Engineer: The target is a helicase associated domain-containing protein from Streptomycetaceae.

Target sequence: APLGAFERGVAALAQYKAREGSVTVPRGHVERLEDGSEVKLGVFLSNSKSRRAKLTADRLQALAGLGLEWAAQEGAA

Starting antibody Fv, numbered sequentially along each chain: VH: QVQLVQSGAEVKKPGSSVKVSCKASGGTLSSYIISWVRQAPGQGLEWMGGILSKYGVVNYAQKFQGRVTITADESTSTAYMELSSLRSEDTAVYYCARELGPRSRLALGYWGRGTLVTVSS VL: DIQMTQSPSTLSASVGDRVTITCRASEGIKNRLAWYQQKPGKAPKLLIYKASTLQSGVPSRFSGSRSGTEFTLTISSLQPDDFATYYCQQDKNMLATFGGGTKVEIK

Co-folded model of the target and the binder:
Amino acid sequence: APLGAFERGVAALAQYKAREGSVTVPRGHVERLEDGSEVKLGVFLSNSKSRRAKLTADRLQALAGLGLEWAAQEGAA
Amino acid sequence: QVQLVQSGAEVKKPGSSVKVSCKASGGTLSSYIISWVRQAPGQGLEWMGGILSKYGVVNYAQKFQGRVTITADESTSTAYMELSSLRSEDTAVYYCARELGPRSRLALGYWGRGTLVTVSS
Amino acid sequence: DIQMTQSPSTLSASVGDRVTITCRASEGIKNRLAWYQQKPGKAPKLLIYKASTLQSGVPSRFSGSRSGTEFTLTISSLQPDDFATYYCQQDKNMLATFGGGTKVEIK
Repeated sequence: APLGAFERGVAALAQYKAREGSVTVPRGHVERLEDGSEVKLGVFLSNSKSRRAKLTADRLQALAGLGLEWAAQEGAA
Repeated sequence: QVQLVQSGAEVKKPGSSVKVSCKASGGTLSSYIISWVRQAPGQGLEWMGGILSKYGVVNYAQKFQGRVTITADESTSTAYMELSSLRSEDTAVYYCARELGPRSRLALGYWGRGTLVTVSS
Repeated sequence: DIQMTQSPSTLSASVGDRVTITCRASEGIKNRLAWYQQKPGKAPKLLIYKASTLQSGVPSRFSGSRSGTEFTLTISSLQPDDFATYYCQQDKNMLATFGGGTKVEIK
């Protein structure tokens, strides 16, 4: 089954991190996944951060698990 | 009432690999972190790594990086831990454990009974 | 990796005693600390998470506290069922580390 948009964003971040050794992603960066699809990874991360309060706990955990400091912070309501 | 059922004891030779399974019954695995923790005879607990399989996120303790691979099969609700290049000091009980929930991170509320892996010539 | 220094390694006590076990983290970990009890031949059992939150079903004589990077497990009045080995575990950055353990023995 195809991945949802958030899951594709996480997959793109994981791929970027494995290649670059960092989760600091330029705002305009687009990541191409193995299936040929493209993810606007910089936008995905910026939007996720700005909408942090609306992310479910498991989604925050996924982002924190990849090393995003803002996702790891206590305070998501 | 989640139960974690682990595969049976194994006897392995040095240099080989072992793959231990952990099947959840009474619940799902994919949205929770599943960790692998080992304990050598008479020793303390060592966290090896964990997987949040819904999102494909895997983290390993630095000591095991390069030798351990943790995977999951969502269709069977089963997590796996594979440890390669086995040595006698890898003789231990290997536990799988599930977190309480995402707000508790790696607070491991549910534990398997453990799988004894013996590495000997 | 964050190191967890747990002390003492062994503690002798009598039923009714107040028991205190300490873990210190090598860096700040906020309240990301859990305590476990383990008896011989059994899997560990979670007692406390988030430094001070008591897990369901755990007797109220168990409590946890934090001062900076130092964390304490207290058993207010030791019972026969409490003779076991105790471990702390930090989970900062989705990477866990256990302390070395404290064996609580009958005096």

Analyst: All structures and outcomes here are computed, not measured, so real binding may differ.

Engineer: What does heavy Y55->K do? This CDR-H2 tyrosine rests against target F6, E7, V10, D58, R59 and A62, and hydrogen-bonds to D58.

Analyst: Predicted affinity decreases sharply, and the mutant cannot be placed reliably. A flexible, charged lysine probably cannot replace a ring lying across that partly hydrophobic, helical surface.

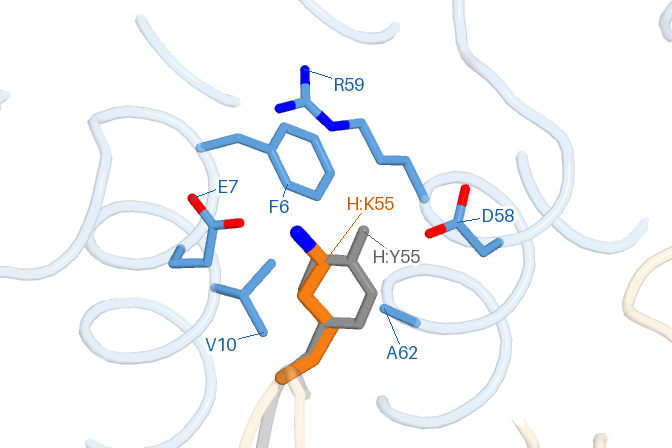
Heavy Y55->K overlaid on the earlier pose near target F6, D58 and A62, with the old side chain gray, the new orange and target residues blue. Here and below, any dashes link polar atoms that lie close in one sampled model; only those that persist from model to model count as bonds in the text.

Engineer: And heavy Y55->I, at the same tyrosine?

Analyst: It also ranks far worse, with an uncertain binding geometry. Hydrophobicity alone seems insufficient: isoleucine lacks both the flat ring and the hydroxyl.

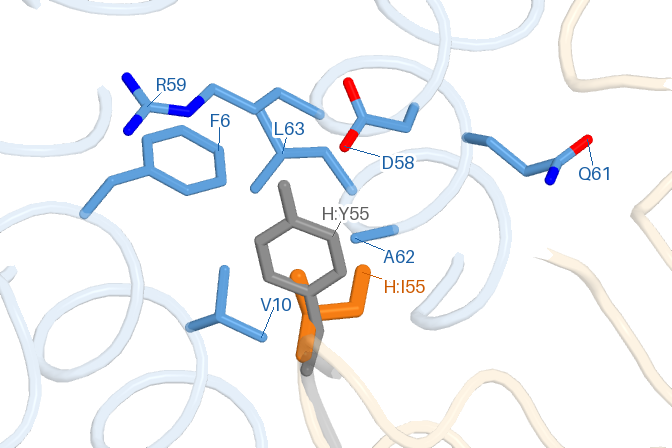
Heavy Y55->I overlaid on the earlier pose near target F6, V10, D58 and A62.

Engineer: Next door, the lysine forms a salt bridge with target D58. How does heavy K54->Y fare?

Analyst: Predicted binding is reduced. The tyrosine leans against target E7 and the salt bridge disappears, though this mutant alone cannot separate lost charge from added bulk.

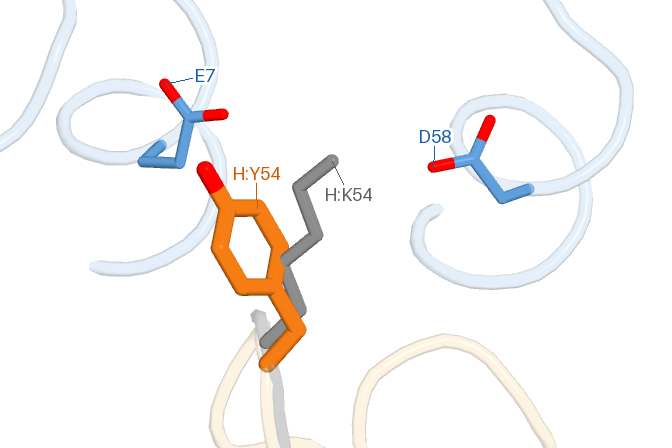
Heavy K54->Y with target E7 and D58.

Engineer: What about heavy N59->H? The CDR-H2 asparagine hydrogen-bonds to the backbone of target G65.

Analyst: That is expected to reduce affinity greatly, and no dependable arrangement emerges. Glycine allows a close approach to the backbone, which the larger histidine may be unable to match.

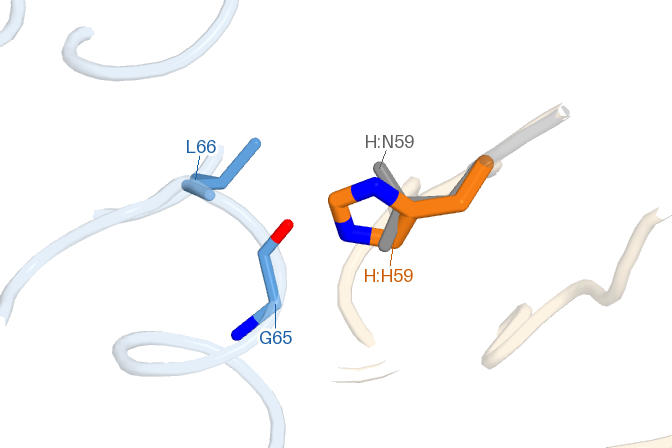
Heavy N59->H overlaid on the earlier pose near target G65 and L66.

Engineer: In CDR-H1, heavy I33->T replaces an isoleucine that touches target Q61.

Analyst: Predicted binding is essentially unchanged. Threonine hydrogen-bonds to Q61, while light R32 loses its bond to the target A72 backbone. The gain and loss may cancel.

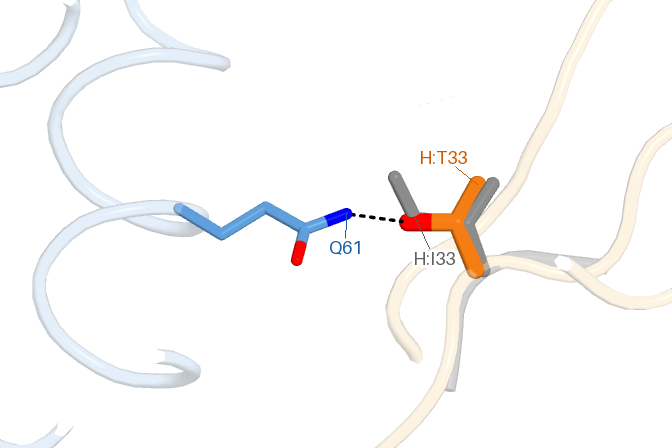
Heavy I33->T with target Q61.

Engineer: And heavy R105->W? This CDR-H3 arginine hydrogen-bonds to the backbone of target A72.

Analyst: The mutant ranks better and becomes the running best. Tryptophan lies against target Q61 and A72, although heavy P102 loses contact with target D58, and heavy R103 with target A57. The broad ring may cover this surface more usefully than arginine does.

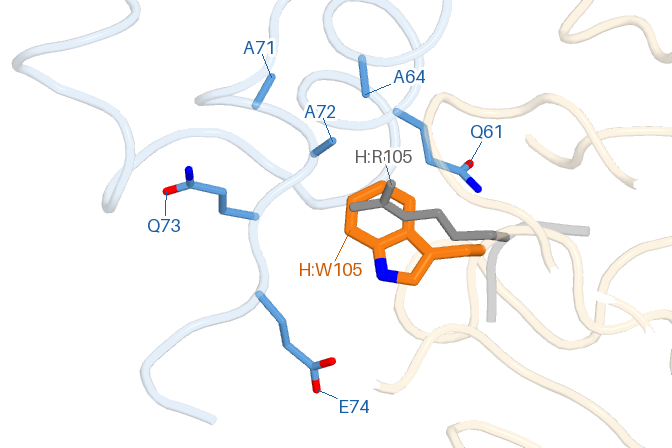
Heavy R105->W with target Q61, A64 and A72.

Engineer: On that background, what does light K92->R do? The CDR-L3 lysine has no consistent target contact.

Analyst: Predicted affinity increases, so the substitution is kept. Arginine forms a salt bridge with target E69, probably helped by its reach and branched charged tip. Light N93 gains a hydrogen bond to E69, and the heavy P102 and R103 contacts return. Heavy W105 eases away from target Q61, and light M94 from target A64.

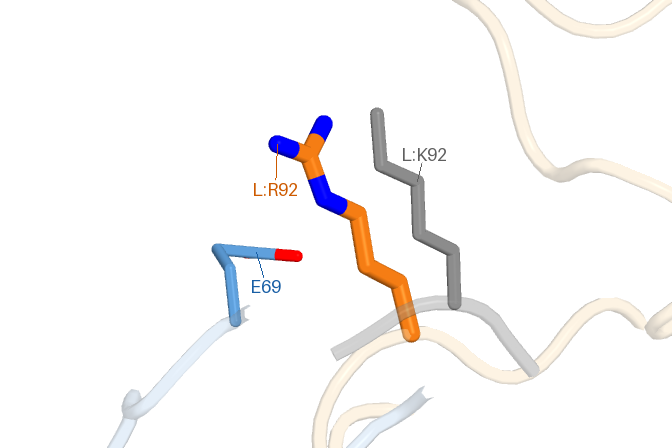
Light K92->R with target E69.

Engineer: Then light N93->L, replacing the asparagine now bonded to target E69?

Analyst: It is expected to enhance affinity and joins the running best. Leucine nestles against target A64, G67 and E69, while heavy R103 slips from target A57. Covering the small residues at this helix end apparently outweighs the hydrogen bond, perhaps because light R92 already pairs with E69.

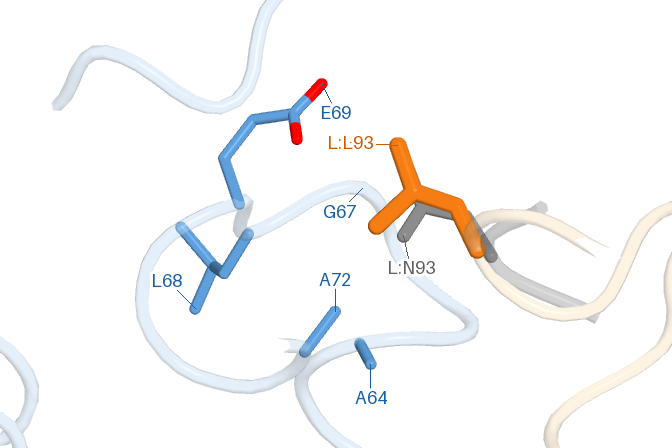
Light N93->L with target A64, G67 and E69.

Engineer: Back in CDR-H2, heavy L52->W replaces a leucine sitting against target Q61 and A62.

Analyst: Predicted binding is greatly reduced. Tryptophan keeps both contacts and adds target D58, and heavy W105 regains Q61, but heavy V57 loses target A62 and G65. The ring probably crowds its neighbour off the helix.

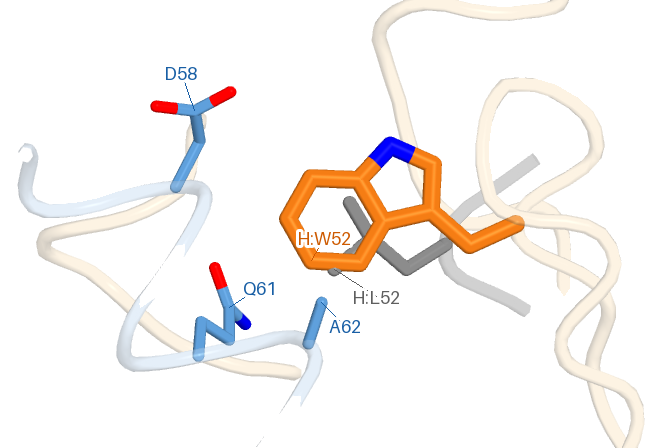
Heavy L52->W with target D58, Q61 and A62.

Engineer: How about heavy E99->M? That CDR-H3 glutamate hydrogen-bonds to target Q61.

Analyst: The ranking hardly moves, and the glutamate stays. Methionine only grazes Q61, and heavy P102 loses target A57. The hydrogen bond seems to add little overall.

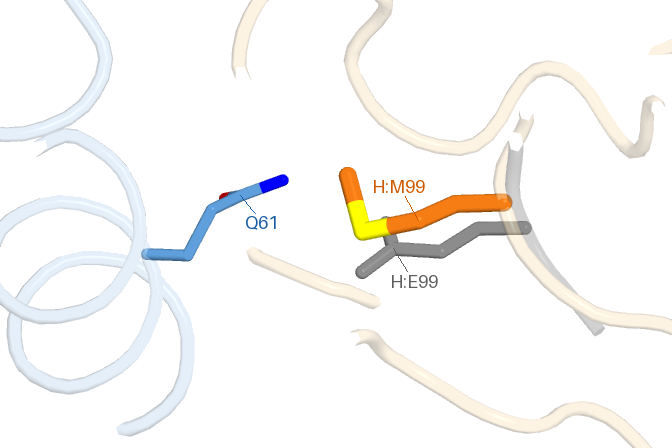
Heavy E99->M with target Q61.

Engineer: What happens with heavy K54->A, at the lysine paired with target D58?

Analyst: Predicted affinity holds about level, and the running best stands. Alanine merely brushes target E7. The salt bridge therefore looks dispensable, suggesting that tyrosine's earlier cost comes from its bulk or placement.

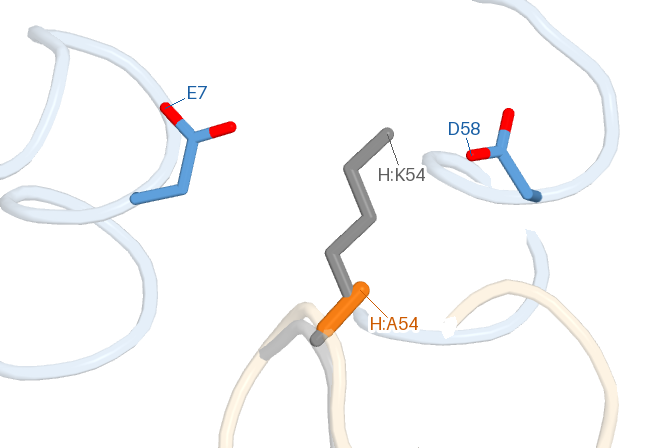
Heavy K54->A with target E7 and D58.

Engineer: And heavy W105->K? In the running best, the tryptophan only skims target Q61, A72 and Q73.

Analyst: It ranks about the same, so tryptophan remains. Lysine makes a salt bridge with target E74, and heavy R103 regains target A57. These may offset the ring's loss. The contacts do not explain why lysine matches tryptophan here when arginine trails it in the starting background.

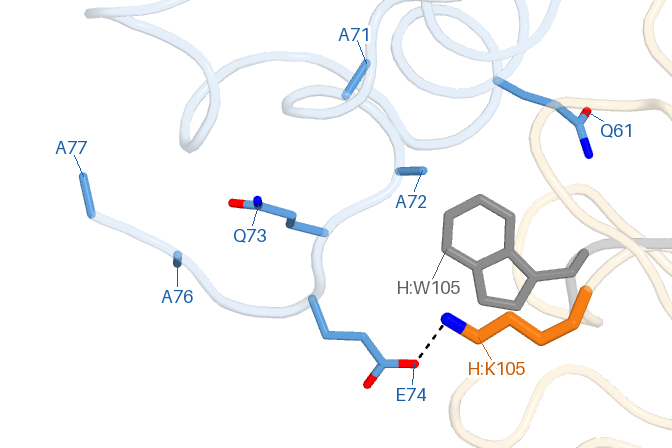
Heavy W105->K with target Q61, A72, Q73 and E74.

Engineer: Heavy R103->E reverses a CDR-H3 charge. The arginine makes only faint contact with target A57, A76 and A77.

Analyst: There is no clear change in predicted binding, and it is not kept. Glutamate settles against A57. With only alanines as partners, charge probably matters little.

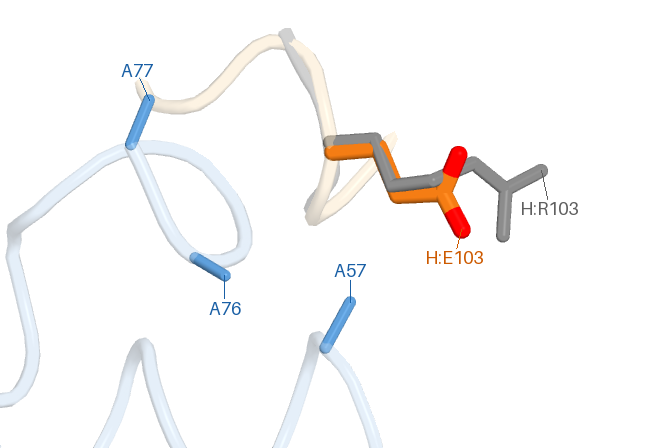
Heavy R103->E with target A57, A76 and A77.

Engineer: What about heavy R103->V, at that loosely engaged arginine?

Analyst: Again the ranking is similar, and arginine stays. Valine scarcely reaches target A57, while heavy W105 gains target Q61 and A64. The position appears peripheral and tolerant.

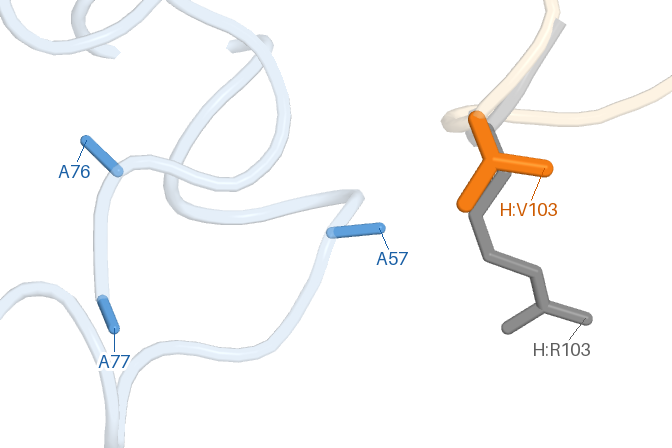
Heavy R103->V with target A57, A76 and A77.

Engineer: And light M94->N? This CDR-L3 methionine lies against target G65.

Analyst: Predicted affinity decreases. Asparagine still touches G65 and hydrogen-bonds to the target Q61 backbone, and heavy R103 regains target A57. The new bond may not repay the cost of removing water from a polar amide.

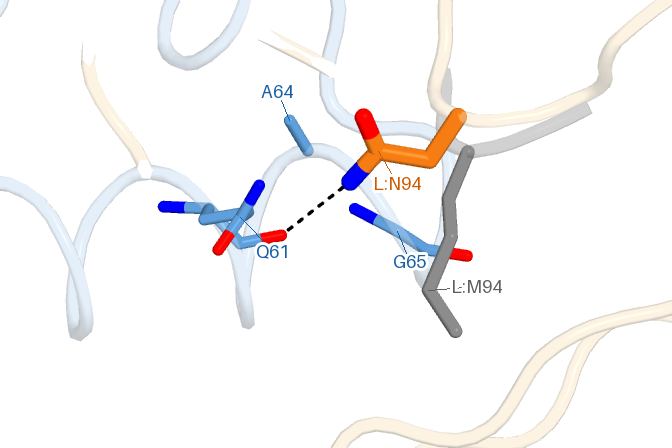
Light M94->N with target Q61, A64 and G65.

Engineer: Which design comes out on top?

Analyst: The one carrying heavy R105->W + light K92->R + light N93->L. It ranks far better than the start, with a confidently predicted interface.

Its sequence: VH: QVQLVQSGAEVKKPGSSVKVSCKASGGTLSSYIISWVRQAPGQGLEWMGGILSKYGVVNYAQKFQGRVTITADESTSTAYMELSSLRSEDTAVYYCARELGPRSWLALGYWGRGTLVTVSS VL: DIQMTQSPSTLSASVGDRVTITCRASEGIKNRLAWYQQKPGKAPKLLIYKASTLQSGVPSRFSGSRSGTEFTLTISSLQPDDFATYYCQQDRLMLATFGGGTKVEIK

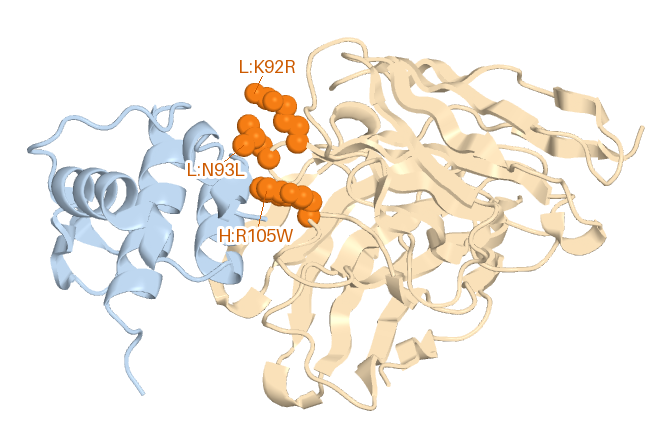
The whole final complex, target pale blue and binder pale orange, with side chains that differ from the start as orange spheres.

Engineer: What does this target want from a binder?

Analyst: The predictions favor a close fit along the target helix from A57 to L66, extending to F6 and E7 on one side and E69 on the other. CDR-H2 appears to carry much of it: tyrosine at heavy 55, a leucine-sized residue at heavy 52 that leaves room for heavy V57, and asparagine at heavy 59 for the target G65 backbone.

In CDR-L3, they favor arginine at light 92 for target E69, with nonpolar leucine at light 93 and methionine at light 94 covering the helix end. Heavy 105 does well with tryptophan or lysine, while heavy 33, 99 and 103 tolerate the substitutions tried.

They disfavor losing the heavy 55 tyrosine, adding rings at heavy 52, 54 or 59, and placing a polar amide at light 94. An extra hydrogen bond or salt bridge does not by itself promise better predicted binding.